Biochemist: The target is ribosome-binding factor A from a Nitrospinota bacterium.

Target sequence: MLSFKRSERVREMMIEEISDIIRNELKDPRIGFVTVMDADVAHNLRHADIYVSPMGTEEQKKNTIKGITSAAPFIRRLLGQRMKIKFVPEIAFKWDHTAEYSDRINRLLHSIKDKKGPTDDPAGR

Starting binder: MSEREREEREREIAELRAAFAARYAEEEPLFRRYLVANGASPEEIEQQMEELAQLYQAALEKRIAAL

The two are predicted to dock like this:
């Protein structure tokens, strides 16, 4: 429980600081809107997986992914300055959560919409 | 499960809900502003805002399930 609560505090701090860096410190025009959903920090604090969801049109998402990937070393450096810690975890951005989630939603909407394929039958199996 | 363990879990759930609500409240107007600035139609805005809300709800549920 104490380890869990300390781990949760680090997770929340990482989410907050990385979100602020992305929003306020990056100048790359390719970067659109990104939300940081989670941070999974390894027990030894050497690695962190940062779960991010790009938002917007598919083109906006694609450009955001390119920009954030290019900025990863800079984001890590700024994070270290803000957190004033002796070592800064290596950061890996994980992107597939939004795509998987969006694809699931689209399949649901598609099944509703497909009642109107060549016909508009709601029970179109 | 003891009453202390149940109360602690309920407290952890309440803290997660508050944290996610605060993050969503901060991001919702920013995302809406982004969509407007990029010329999204009112229909596109509502669809995209619903996606953001669903993403936050799913993430919260996942975190609660892991407690």
């Amino acid at each position: 429980m104490l380890s869990f609560k300390r781990s949760e505090r680090v997770r929340e701090m990482m989410i907050e600081e990385i979100s602020d860096i992305i929003r306020n410190e990056l100048k790359d025009p390719r970067i659109g809107f990104v939300t940081v959903m989670d941070a999974d920090v390894a027990h030894n604090l050497r690695h962190a997986d940062i779960y991010v969801s790009p938002m917007g049109t598919e083109e906006q998402k694609k450009n955001t992914i390119k920009g954030i990937t290019s900025a990863a070393p800079f984001i890590r450096r700024l994070l270290g300055q803000r957190m004033k810690i002796k070592f800064v975890p290596e950061i890996a951005f994980k992107w597939d959560h939004t795509a998987e989630y969006s694809d699931r939603i689209n399949r649901l909407l598609h099944s509703i919409k497909d009642k109107k394929g060549p016909t508009d039958d709601p029970a179109g199996r | 499960m003891s009453e202390r363990e149940r109360e602690e879990r309920e407290r952890e759930i309440a803290e997660l809900r508050a944290a996610f609500a605060a993050r969503y409240a901060e991001e919702e107007p920013l995302f809406r502003r982004y969509l407007v600035a990029n010329g999204a139609s009112p229909e596109e805005i509502e669809q995209q805002m619903e996606e953001l809300a669903q993403l936050y709800q799913a993430a919260l549920e996942k975190r609660i399930a892991a407690l």

Structural biologist: All structures and binding effects here are computed rather than measured.

Biochemist: The first mutant has R to M at position 23 and R to Y at position 63. Beneficial, detrimental or neutral?

Structural biologist: Strongly detrimental, by prediction. Binder R23 lies against target I15, whereas methionine finds no lasting partner. Y63 hydrogen-bonds to target D38 but gives up the arginine's salt bridge to target E8, and the binder shifts. Either replacement could be responsible.

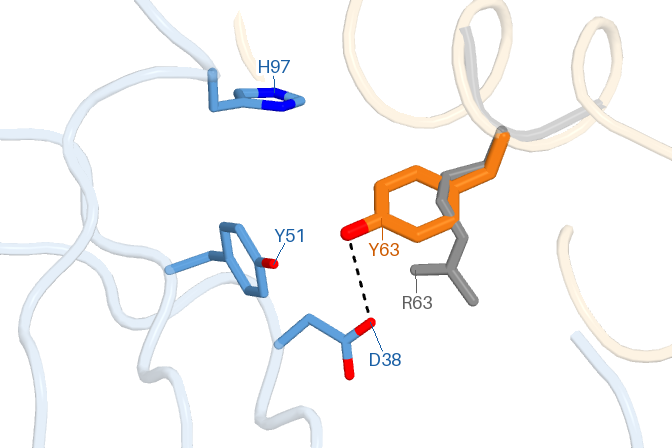
R to Y at position 63 near target D38, Y51 and H97, with the old binder overlaid on the new pose, the old side chain gray, the new orange and target residues blue. Throughout, dashed lines are the polar contacts of just the one model drawn; a bond that most other predictions lack is treated as absent in the text.

Biochemist: How do L to Y at position 55 and Y to F at position 56 alter the interaction?

Structural biologist: The predicted interaction is diminished. Y55 keeps the leucine's contacts with target M37 and S53 and adds M55 and T98. F56 rests on target T35 and M37 but lacks the hydroxyl that hydrogen-bonds to T35. The pose moves, perhaps to accommodate the larger ring at 55.

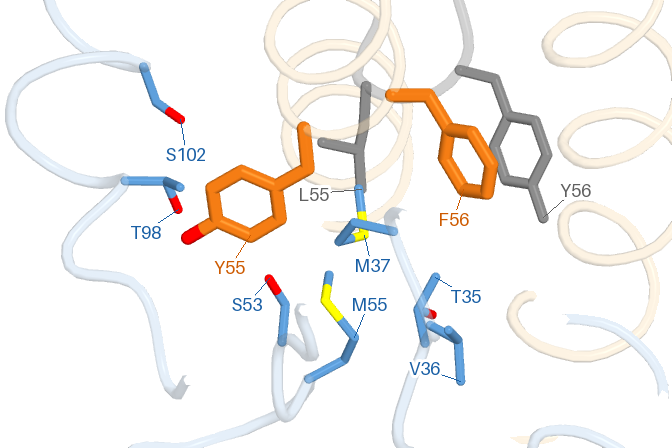
L to Y at position 55 and Y to F at position 56, with target T35, M37, S53, M55 and T98.

Biochemist: L to F at position 55 with R to K at position 63: keep or toss?

Structural biologist: Toss; modelled binding worsens sharply. F55 touches more of the target than leucine does, but binder Y34 and N38 lose their hydrogen bonds to target Q60. K63 pairs with target D38 instead of E8, so preserving the charge does not preserve the partner.

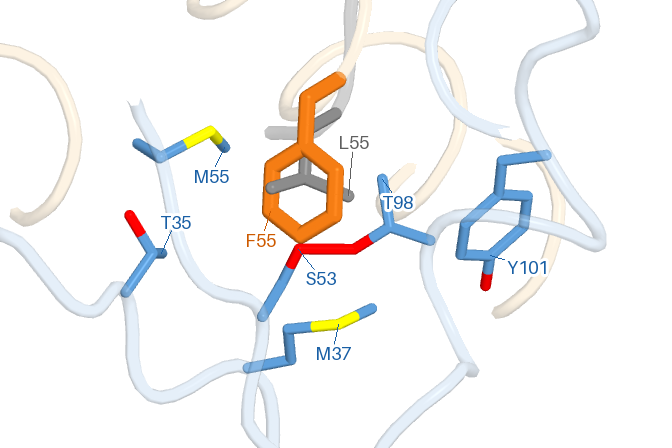
L to F at position 55, with target T35, M37, S53, M55 and T98.

Biochemist: Which label fits L to I at position 16 with A to F at position 40?

Structural biologist: Beneficial, in the prediction, so this becomes the template. Neither original residue holds a steady contact. Now I16, in the first helix, meets target F4, while F40, in the loop between the helices, lies over target G56 and T57. Both plausibly bury more surface, though their shares cannot be separated. Binder E51 also gains a salt bridge to target K61.

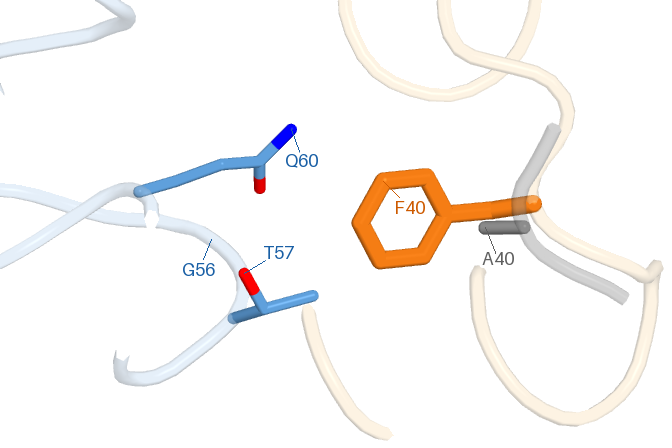
A to F at position 40, with target G56, T57 and Q60.

Biochemist: What happens with E to M at position 26 and F to W at position 31?

Structural biologist: The computed interaction is greatly diminished. M26 cannot make the glutamate's salt bridge to target R23. W31 retains the contacts with target F33 and M55 and adds a hydrogen bond to T35, but the binder shifts and its L30 leaves target R23. Tryptophan may be too bulky here.

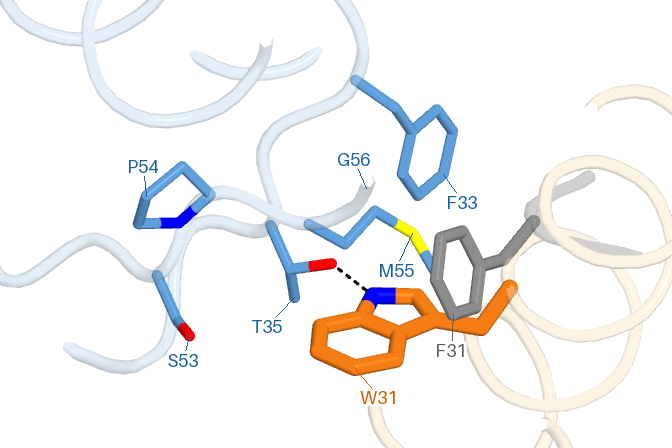
F to W at position 31, with target F33, T35 and M55.

Biochemist: Keep or toss E to I at position 12 with E to D at position 51?

Structural biologist: Either; predicted binding is about the same, and the template stays. Isoleucine sits against target F4 as glutamate does. The shorter D51 loses the salt bridge to target K61 and only grazes M55, suggesting that these contacts contribute little.

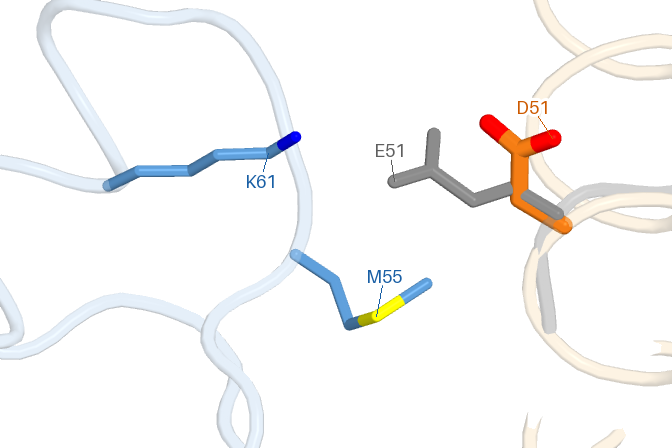
E to D at position 51, with target M55 and K61.

Biochemist: How would you label E to Q at position 12 with A to N at position 19?

Structural biologist: Predicted to be beneficial, and both enter the template. Q12 still touches target F4, and N19 settles against target E12, which alanine scarcely reaches. Binder R23 gains a salt bridge to that glutamate, while binder E26 loses its bridge to target R23. Since isoleucine also removes the charge at 12 without evident gain, N19 may matter more, but it is not tested alone.

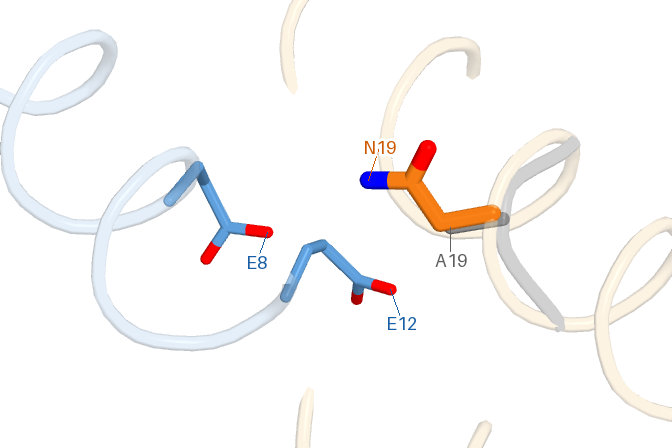
A to N at position 19, with target E8 and E12.

Biochemist: What do A to R at position 22 and A to S at position 66 do?

Structural biologist: They leave the modelled interaction essentially unaltered. R22 only brushes target E12, with no salt bridge despite the opposite charge. Position 66 has no stable contact as either residue. Neither is carried forward.

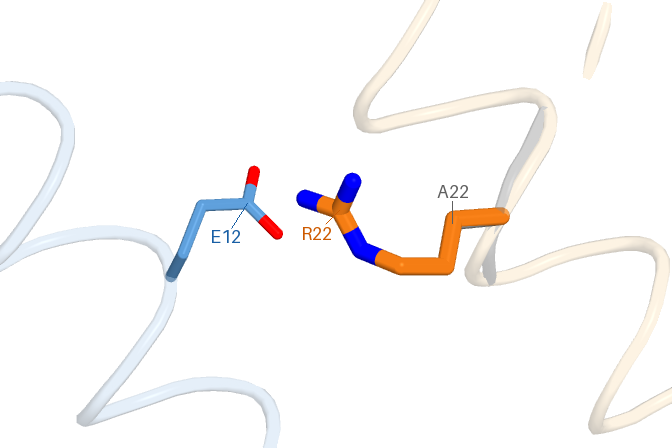
A to R at position 22 near target E12, with the old binder overlaid on the new pose.

Biochemist: R to F at position 23 with Q to M at position 48: keep or toss?

Structural biologist: Toss; predicted binding worsens. F23 touches target E12 and I15 but cannot form the salt bridge. M48 stays against target G56 but loses the hydrogen bond to its backbone. Each preserves packing while sacrificing a polar interaction, which may explain the decline.

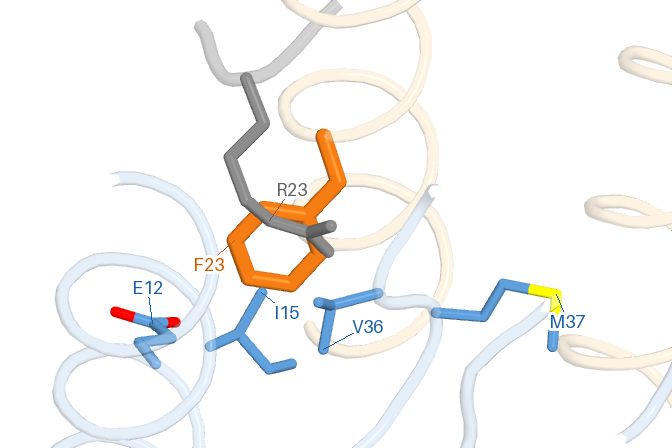
R to F at position 23, with target E12, I15, V36 and M37.

Biochemist: And the label for M to P at position 1 with A to R at position 37?

Structural biologist: Neutral, as computed. Neither the binder's N-terminus nor this spot in its first helix engages the target, before or after. The template is unchanged.

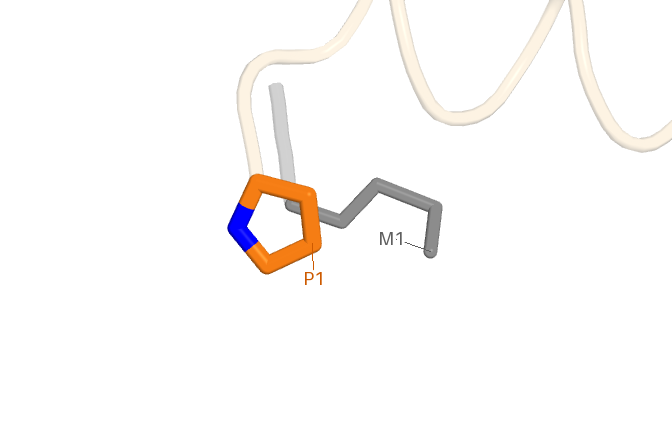
M to P at position 1, with no target residue close enough to draw.

Biochemist: How does the interaction respond to I to L at position 16 and Y to R at position 34?

Structural biologist: It is predicted to be much diminished. L16 touches target F4 and E8. R34 keeps target F33 but loses the tyrosine's contact with G32 and hydrogen bond to Q60, and binder E27 lets go of target F33 and T35. I suspect the missing ring and hydroxyl, though this also undoes an earlier replacement.

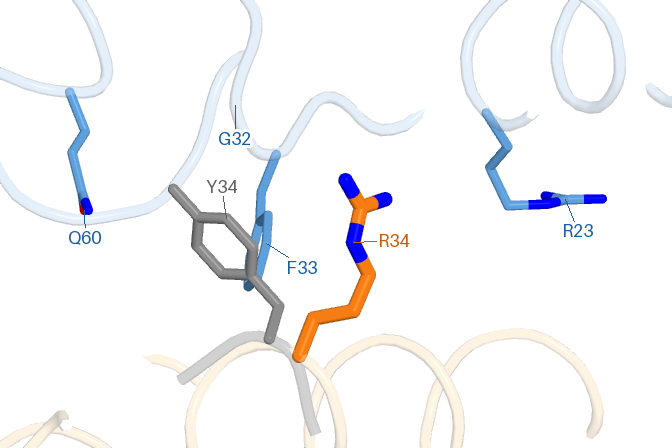
Y to R at position 34, with target R23, G32, F33 and Q60.

Biochemist: Keep or toss F to M at position 20 with E to R at position 51?

Structural biologist: Either; expected binding hardly changes, so the template stands. Both residues at 20 just skim target M37. R51 exchanges the salt bridge to target K61 for a nearby like charge. Together with the aspartate result, that suggests the bridge is dispensable.

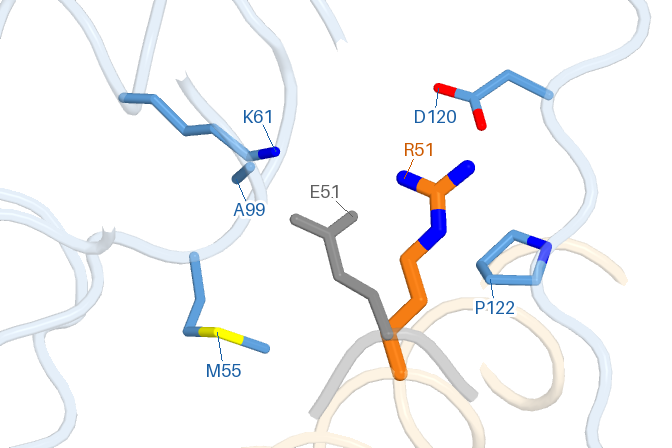
E to R at position 51, with target M55, K61 and A99.

Biochemist: Which label for N to L at position 19 with R to I at position 23?

Structural biologist: Strongly detrimental, in the model. L19 still touches target E12, and I23 still touches target I15, but the salt bridge to E12 disappears. Two hydrophobic side chains now replace polar ones beside a carboxylate, probably a poor match.

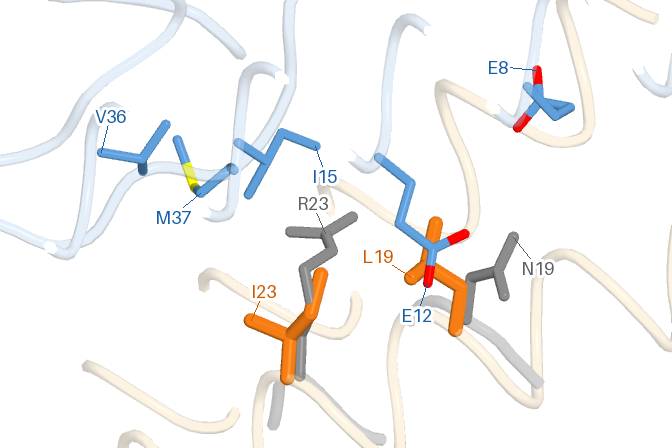
N to L at position 19 and R to I at position 23, with target E8, E12 and I15.

Biochemist: What is the effect of L to F at position 55 with R to N at position 63?

Structural biologist: The predicted interaction is greatly diminished, and the pose is too uncertain to read new contacts. In the template, L55 nestles against target M37, M55 and A99, and R63 bridges to target E8. Every mutant altering either position fares worse, though always with a second replacement.

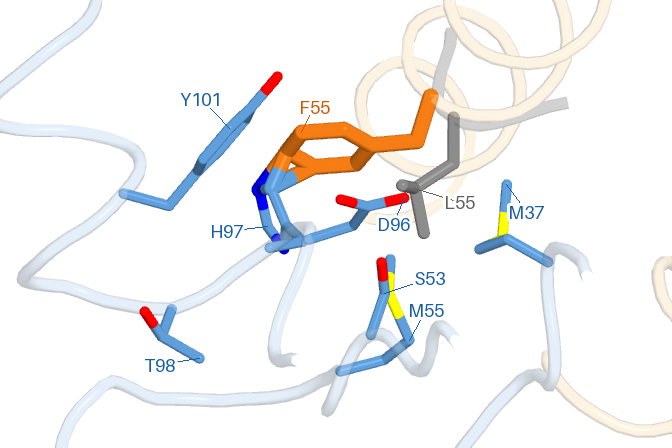
L to F at position 55, with target M37, S53, M55 and T98.

Biochemist: I to V at position 16 with N to L at position 19: keep or toss?

Structural biologist: Toss; computed binding worsens. Valine, a carbon shorter than isoleucine, loses steady contact with target F4. L19 remains against target E12 without asparagine's polar amide. Either change could outweigh binder R63's new salt bridge to target D38.

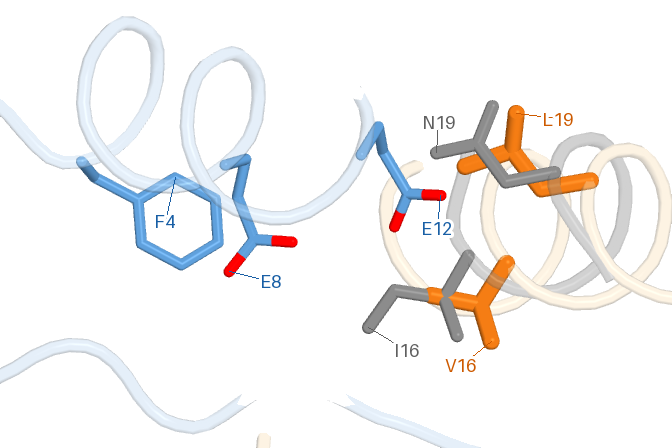
I to V at position 16 and N to L at position 19, with target F4, E8 and E12.

Biochemist: How do you label E to M at position 15 with L to I at position 67?

Structural biologist: Neutral, by prediction, and neither is retained. M15 extends the glutamate's contact with target F4 to K5 and E8, while the C-terminal I67 nearly loses the leucine's contact with F4. The effects may cancel, or both may be small.

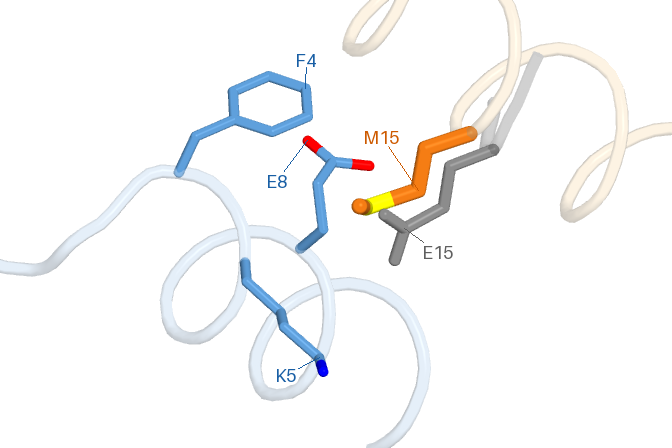
E to M at position 15, with target F4, K5 and E8.

Biochemist: How do E to S at position 15 and L to V at position 52 change the interaction?

Structural biologist: It is greatly diminished in the prediction. S15 hardly reaches target F4. L52, in the second helix, packs against target T35 and M55, whereas valine keeps only a glancing contact with T35. Both smaller side chains probably leave gaps.

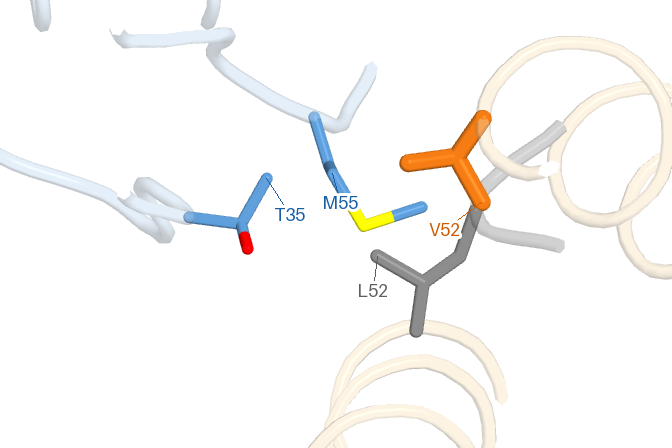
L to V at position 52, with target T35 and M55.

Biochemist: Which design comes out best overall?

Structural biologist: The current template, which is predicted to bind better than the start and has a confidently modelled interface. It carries E to Q at position 12, L to I at position 16, A to N at position 19 and A to F at position 40.

Final binder: MSEREREERERQIAEIRANFAARYAEEEPLFRRYLVANGFSPEEIEQQMEELAQLYQAALEKRIAAL

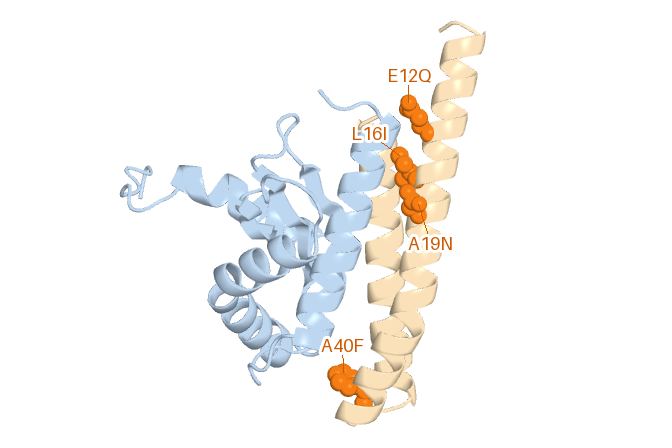
The whole final complex, with the target pale blue, the binder pale orange and side chains that differ from the start as orange spheres.

Biochemist: So what does this target want from a binder?

Structural biologist: The predictions favor close-fitting hydrophobic residues over the target's F33, T35, M37 and M55, supplied by binder F31, L52 and L55. They also favor I16 and a long side chain at 15 against target F4, and an aromatic at 40 over target G56 and T57.

Around that packing, they favor polar partners: binder N19 and R23 at target E12, R63 at target E8, Y34 at target Q60, and Q48 at the backbone of target G56. Binder positions 1, 20, 22, 37, 51 and 66 look tolerant.

They disfavor larger rings at 31 or 55, smaller side chains at 15, 16 or 52, hydrophobic residues at 19 or 23, and replacing Y34 or R63. Because the replacements come in pairs, each single-position preference remains an inference.